Biochemist: How does a nanobody grip a site where oily helical side chains lie beside polar, charged loops? The target is the transcriptional regulator DevR (DosR) from Atribacteria.

Target sequence: MVSTTNKTIKVFLVDDNRFFLEGLAYIIATNQQLQVVGTANNGKEALKKIGEANPNVVVTDLVLPDINGIRLAKEILNKKNDVRVIVLSIYKDPEFIKAAKKVGVFAYLYKDESVDQLNRTIIEAYRSLSIQPTKKV

Starting nanobody: EVQLVESGGGLVQPGGSLRLSCAASGGTISDGAIGWFRQAPGKEREFVAAIFVEFSFTAYADSVKGRFTISADNSKNTAYLQMNSLKPEDTAVYYCAKFEPGRPDDWGQGTLVTVSS

Predicted structure:
């Protein structure tokens, strides 16, 4: 079913902790503007499913079993220019933040903050898609 | 299998406070998320608050932000919902659940909160 008139922000979640991922998906879905269109427990699965789900915003953990989340973000952003990536992590090392910014990650957030801040950041990331002009070649 | 029992409900005047408890047995709360939900008469069950216990990562419904605080005590295997500045529209049966693979589908009896003068 394709939504043709309502702006539902399509969110994809990546985290290797199954229980965390399912809880977070549920909580994000309680926001009327947000729709979780898929989840993945590793980077390889994420890349495959993201191609099918066509999310507006991807939220990924930094540490995944097969690829780190910054590398995953780089691969996503190299393939698609109509998506934003947010890293959600327990790690606060400045070098990770710097690396994420260099790759084009929209935001680096922490798991010890609030889901409300995550939701606001998702909405901001979505809105930035409509502000950024389409690059013409 | 984790089993959760709600308690702490009661009758309170507008502006009052209550603390609800969600006591777990048969498993731990520390590896997942505990949520509070509520259902007023004639309405659908709605999300109130959740905590991802390992990280203390919290979420609140817009209607309760700033008034309710969720917490967990791992040593007691219990989550709590501190409800301050209560309003008549907070009147409901309150339920807790652990988020697990699949959906929570077994609701307990809940604990009734009535906010009335």
């Amino acid at each position: 079913m394709v939504s043709t008139t309502n702006k539902t922000i399509k969110v994809f979640l990546v985290d290797d902790n199954r229980f965390f991922l399912e809880g977070l998906a549920y909580i994000i879905a309680t926001n009327q503007q947000l729709q979780v269109v898929g989840t993945a427990n590793n980077g390889k699965e994420a890349l495959k499913k993201i191609g099918e789900a066509n999310p507006n915003v991807v939220v990924t953990d930094l540490v995944l079993p097969d690829i780190n989340g910054i590398r995953l973000a780089k691969e996503i952003l190299n393939k698609k220019n109509d998506v934003r990536v947010i890293v959600l992590s327990i790690y606060k090392d400045p070098e990770f933040i710097k690396a994420a910014k260099k790759v084009g990650v929209f935001a680096y957030l922490y798991k010890d903050e609030s889901v409300d801040q995550l939701n606001r950041t998702i909405i901001e990331a979505y809105r930035s898609l409509s502000i950024q002009p389409t690059k013409k070649v | 299998e984790v089993q959760l029992v709600e308690s702490g409900g009661g009758l309170v005047q507008p502006g009052g406070s209550l603390r609800l408890s969600c006591a777990a047995s048969g498993g731990t709360i520390s590896d997942g998320a505990i949520g509070w939900f509520r259902q007023a008469p004639g309405k659908e069950r709605e999300f109130v608050a959740a905590i991802f216990v390992e990280f203390s990562f919290t979420a609140y419904a817009d209607s309760v932000k700033g008034r309710f605080t969720i917490s967990a005590d791992n040593s007691k295997n219990t989550a709590y919902l501190q409800m301050n500045s209560l309003k008549p529209e907070d009147t409901a049966v309150y339920y807790c659940a652990k988020f697990e693979p699949g959906r929570p589908d077994d609701w307990g009896q809940g604990t009734l909160v009535t906010v009335s003068s």

Structural biologist: It has to cover the greasy surface while satisfying nearby polar groups. Nothing here has been made or assayed; all structures and binding effects are computed. Numbering runs sequentially along each chain, without an antibody scheme.

Biochemist: Round one is A50S+T58F, in the binder's CDR2. A50 touches target I27, and T58 pairs its backbone with target V115.

Structural biologist: The variant ranks far lower than the start, with no reliable docking. Polarity beside I27 or bulk at the backbone pairing could be responsible.

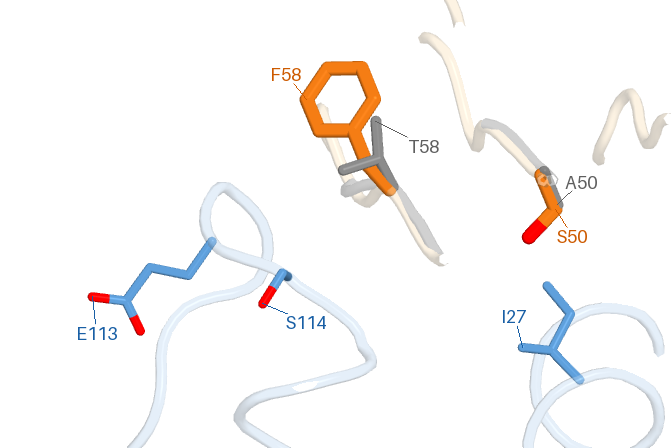
A50S+T58F overlaid on the earlier pose near target I27, E113 and S114, with old side chains gray, new ones orange and target residues blue. In every panel, a dashed line is a polar contact in that particular model; the description keeps to bonds found in a majority of the models.

Biochemist: What about F55W+F99N? F55 in CDR2 meets target F20, I90 and K111; F99 in CDR3 covers target G23, Y26 and I27.

Structural biologist: Computed binding goes down sharply, and the pose is uncertain. Tryptophan may crowd the site, or asparagine may leave the helix uncovered.

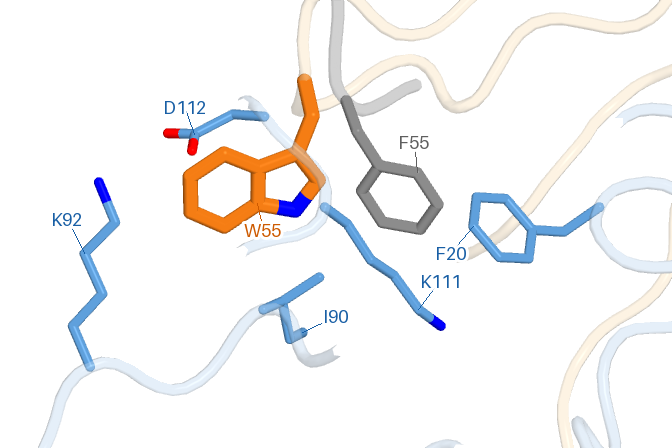
F55W near target F20, I90 and K111.

Biochemist: Next is F52L+A59T+P101R+G102Y. In CDR2, F52 contacts target F20, G23, L24 and I27, and A59 target I27 and V115. In CDR3, P101 meets target R18, F19 and E22, while G102 grazes E22.

Structural biologist: The combination is predicted to be very harmful. With no dependable pose, I cannot single out a cause.

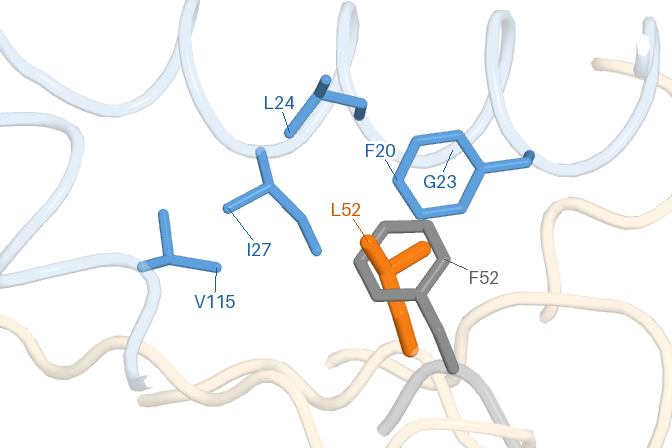
F52L near target F20, G23, L24 and I27.

Biochemist: And F57D+F99W? F99 lies on the helix, and F57 in CDR2 nestles among target F20, L88, K111 and E113 through V115.

Structural biologist: This is expected to be a much weaker binder, with no convincing placement. Burying aspartate near target E113 is probably costly, though the larger ring at 99 could also interfere.

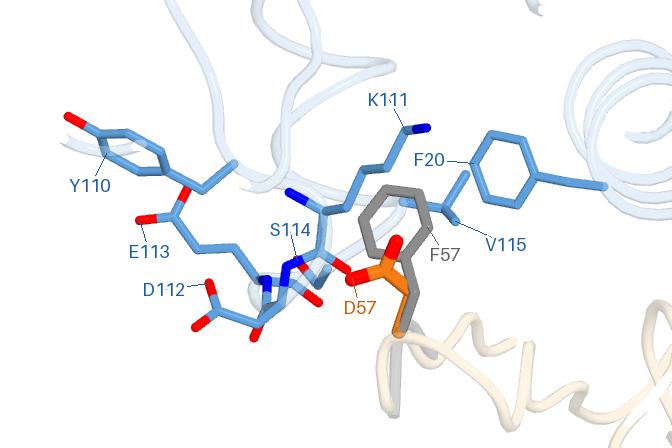
F57D overlaid on the earlier pose near target F20, K111 and V115.

Biochemist: Round five is D31E+A50T+F57Y+A59S. D31 in CDR1 touches target F19, both alanines touch target I27, and F57 occupies that pocket.

Structural biologist: It ranks lower, and docks differently. Binder Y57 hydrogen-bonds to target R84 and lies against V105 and F106. Binder S59 bonds to target Q132, binder T50 touches target I131, and binder E31 has no lasting partner. Added hydroxyls may suit the original oily patch poorly.

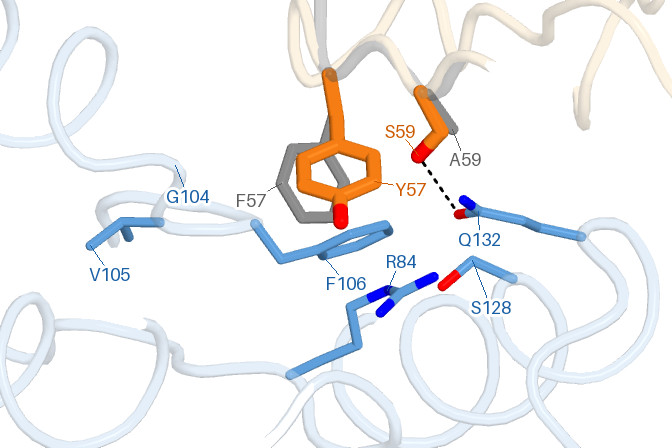
F57Y+A59S near target R84, F106 and Q132, with the old binder overlaid on the new pose.

Biochemist: What does G102K do, where glycine just brushes target E22?

Structural biologist: Computed binding goes down. Lysine finds no stable partner, even with that acid nearby. Losing glycine's backbone freedom might matter, but the contacts don't explain it.

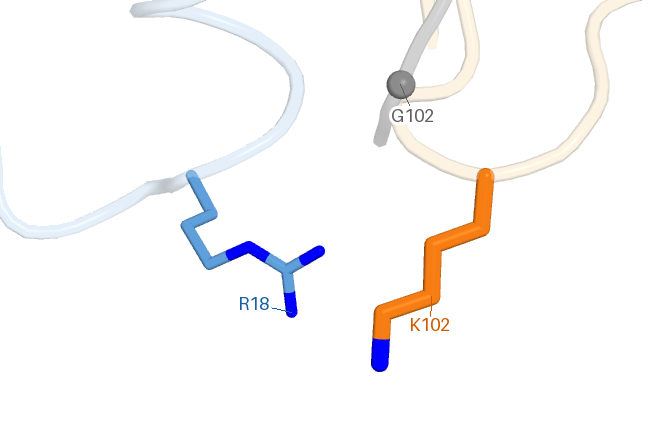
G102K near target R18, with the old binder overlaid on the new pose.

Biochemist: Then G32Y+F57L? G32 in CDR1 scarcely reaches target F19, and F57 sits against target F20 and the K111 loop.

Structural biologist: The pair is predicted to be neutral, so the start remains the running best. Binder Y32 rests on target F19, and binder L57 keeps the pocket contacts except target L88. An aromatic ring seems dispensable at 57.

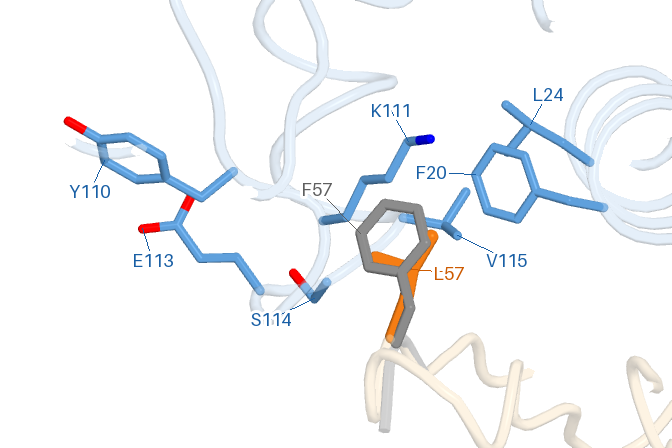
F57L near target F20, K111 and V115.

Biochemist: Round eight is P101G, replacing the proline against target R18, F19 and E22.

Structural biologist: That is predicted to be beneficial, and becomes the running best. Glycine only skims target E22, and binder P104 now reaches target Y26. Binder F47 and A59 lose target I27, and binder F99 loses target G23. Contacts alone don't explain the gain; perhaps a freer CDR3 settles more comfortably.

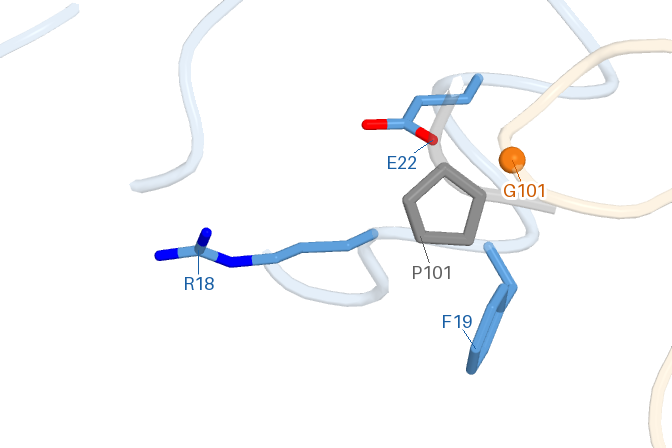
P101G near target R18, F19 and E22.

Biochemist: On that background, F55Y+P104W? F55 touches target F20, I90 and K111, and P104 in CDR3 touches target Y26.

Structural biologist: Computed binding holds about level, and neither is kept. Binder Y55 retains its packing and hydrogen-bonds to target N17, while binder W104 lies on target Y26. Binder F99 trades target I27 for E22 and G23. Gains and losses may cancel.

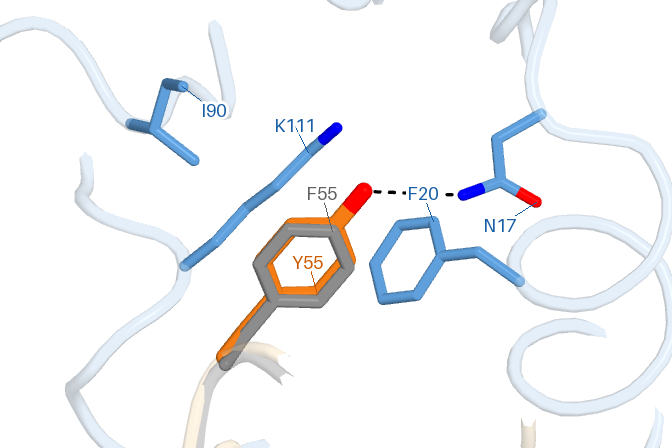
F55Y near target N17, F20, I90 and K111.

Biochemist: How about S56G in CDR2? Serine lightly brushes target K111, D112 and E113.

Structural biologist: It is predicted to be harmless, without displacing the running best. Glycine stays equally peripheral, and binder T58 gains a backbone bond to target E113. The serine side chain apparently contributes little.

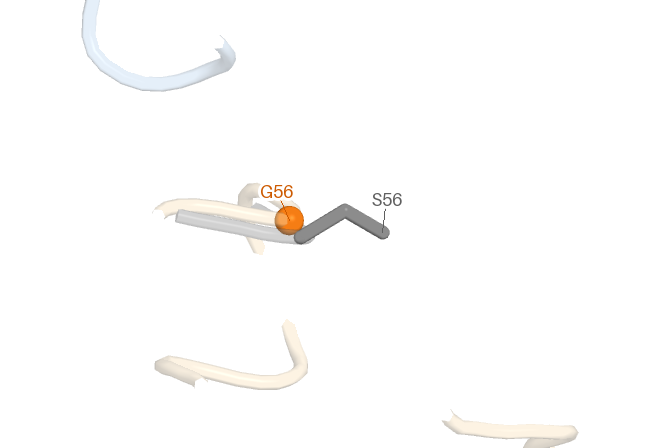
S56G, with no target residue close enough to draw.

Biochemist: And P104W alone, at the contact with target Y26?

Structural biologist: It ranks far lower. Tryptophan still meets Y26, but binder A50 and F99 lose target I27, although binder A59 regains it. Comparison with round nine suggests that F55Y offsets a cost of this tryptophan, perhaps through its bond to target N17.

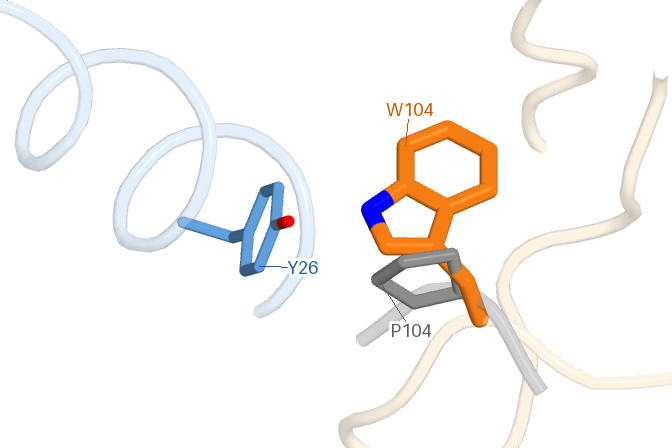
P104W beside target Y26.

Biochemist: Round twelve is E54D+S56N+F57R+P104V. In CDR2, E54 grazes target N17, S56 skirts the target's K111 loop and F57 fills the pocket; P104 meets target Y26.

Structural biologist: These are predicted to be strongly deleterious together, leaving no trustworthy pose. I suspect arginine, a charge in an oily pocket beside target K111, but it isn't isolated.

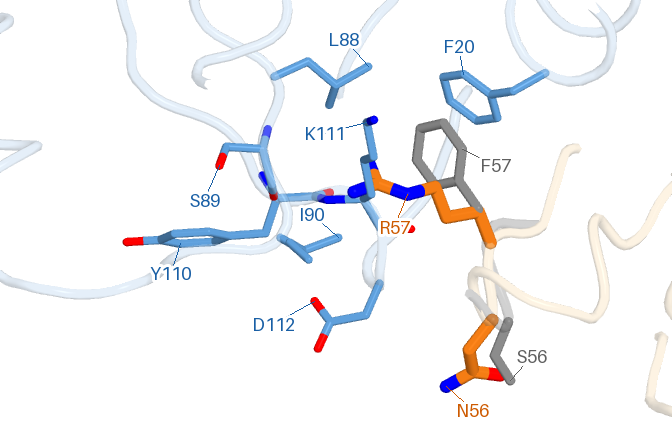
S56N+F57R overlaid on the earlier pose near target F20, L88 and K111.

Biochemist: What of E54L, where glutamate hardly reaches target N17?

Structural biologist: It ranks about the same and is not carried forward. Leucine makes no persistent contact, so this position probably faces mostly solvent.

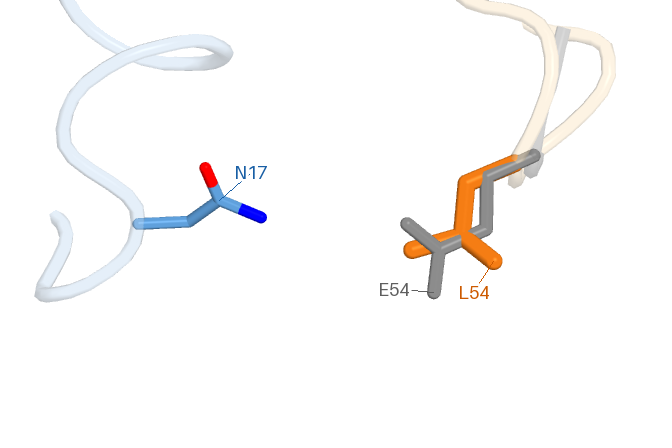
E54L near target N17.

Biochemist: And A59F? That alanine rests on target V115.

Structural biologist: Computed binding drops steeply, and no pose is credible. The gap probably fits a methyl group but not a ring.

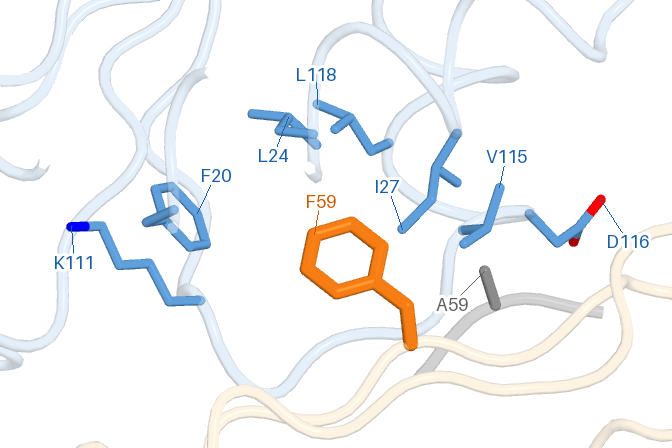
A59F near target L24, I27 and V115.

Biochemist: Round fifteen is A33W+F57L. A33 in CDR1 has no regular partner, and F57 lies between target F20 and the K111 loop.

Structural biologist: This is expected to be a much stronger binder, and is the new running best. Binder W33 covers target F20, G23, L24 and I27, taking the last three from binder F52, and hydrogen-bonds to the backbone of F20. Binder L57 and T58 gain backbone bonds to target K111 and E113, respectively, though binder D62 nears the like-charged target D116. Target G23, lacking a side chain, plausibly leaves room for the indole. Since F57L was in a neutral pair earlier, I suspect tryptophan matters more, but it never appears alone.

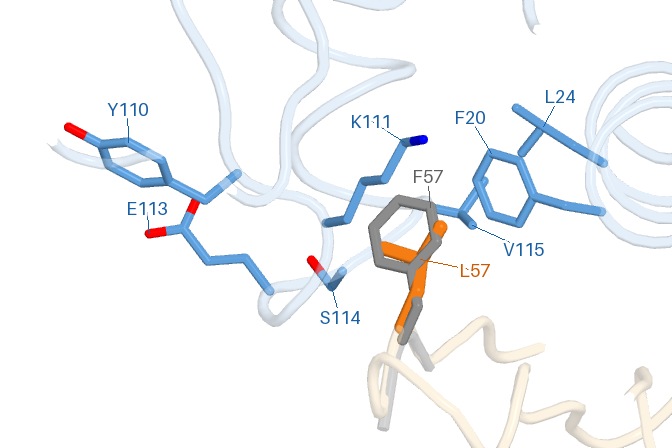
F57L near target F20, K111, E113 and V115.

Biochemist: From there, D31N+F55Y+S56A+P104W? D31 now barely reaches target F19, F55 contacts target F20, I90 and K111, S56 borders the target loop, and P104 touches target Y26.

Structural biologist: The set is predicted to be helpful, and all four join the running best. Binder N31 and Y55 both hydrogen-bond to target N17, and N31 also packs against target F19. Binder A56 stays marginal, and binder W104 lies on target Y26. Satisfying the N17 amide may help, but the credit is shared.

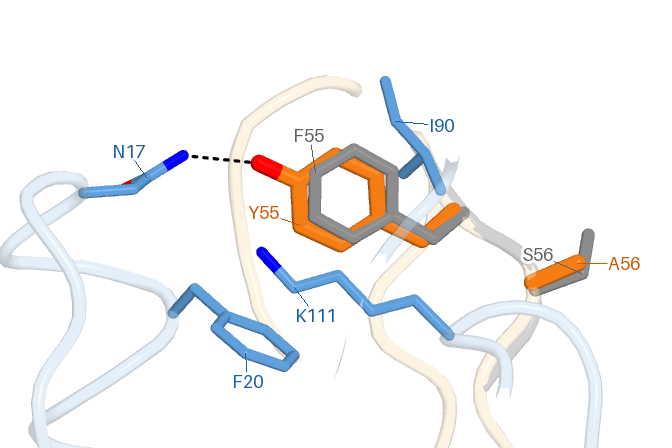
F55Y+S56A near target N17, F20, I90 and K111.

Biochemist: Next, N31L+Y55M+L57H+W104M. N31 and Y55 bond to target N17, L57 sits against target F20, and W104 against target Y26.

Structural biologist: The variant ranks much lower and cannot be placed reliably. Neither replacement can recreate those bonds to N17, and histidine makes the pocket more polar; either could contribute.

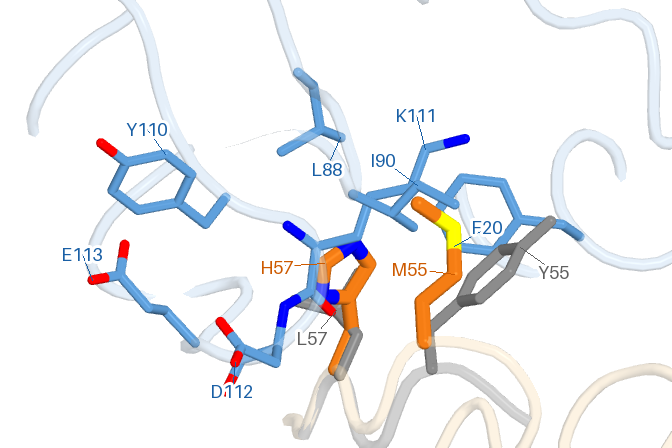
Y55M+L57H overlaid on the earlier pose near target F20, I90 and K111.

Biochemist: And N31F+A50D+A56D+T58I? N31 bonds to target N17, A50 grazes target I27, A56 edges target D112 and E113, and T58 bonds to the target backbone at E113 and V115.

Structural biologist: It is expected to be a far weaker binder, with its docking unresolved. Plausible costs include acids beside oily or acidic surfaces, and the lost hydrogen-bonding side chains at 31 and 58.

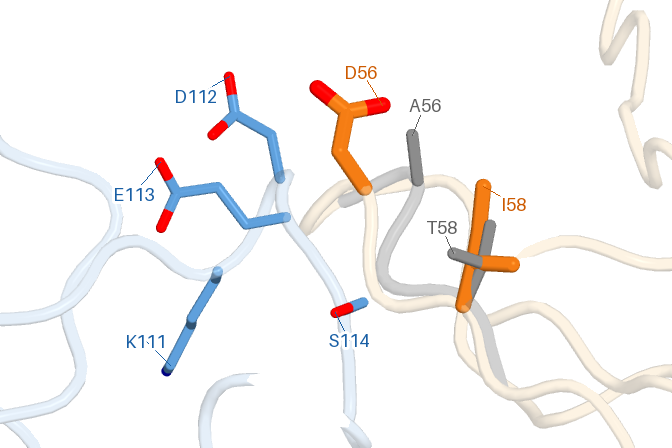
A56D+T58I overlaid on the earlier pose near target K111, D112 and E113.

Biochemist: Which design is best overall?

Structural biologist: Round sixteen's, carrying D31N+A33W+F55Y+S56A+F57L+P101G+P104W. It ranks far higher than the start, with a confidently predicted interface.

Final nanobody: EVQLVESGGGLVQPGGSLRLSCAASGGTISNGWIGWFRQAPGKEREFVAAIFVEYALTAYADSVKGRFTISADNSKNTAYLQMNSLKPEDTAVYYCAKFEGGRWDDWGQGTLVTVSS

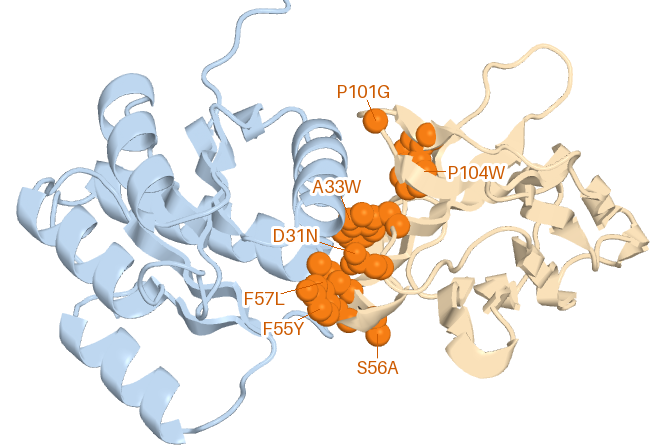
The final complex, with the target pale blue, the binder pale orange and side chains that differ from the start as orange spheres.

Biochemist: So what does this target want?

Structural biologist: The predictions favor a hydrophobic core with polar edges. Binder W33, F52 and F99 cover the helix from target F19 to I27, and leucine or phenylalanine at 57 fills the neighboring pocket. At the edges, binder N31 and Y55 bond to target N17, binder T58 pairs with the loop backbone, and framework K65 forms a salt bridge with target D116. Glycine is favored at binder 101 and alanine at 59, while 54 and 56 look more tolerant. W104 is supported only alongside Y55.

They argue against bulk at binder 59 and lysine at 102. Charged or polar side chains at binder 50 and 57 also look unfavorable, though that evidence comes only from combined mutations.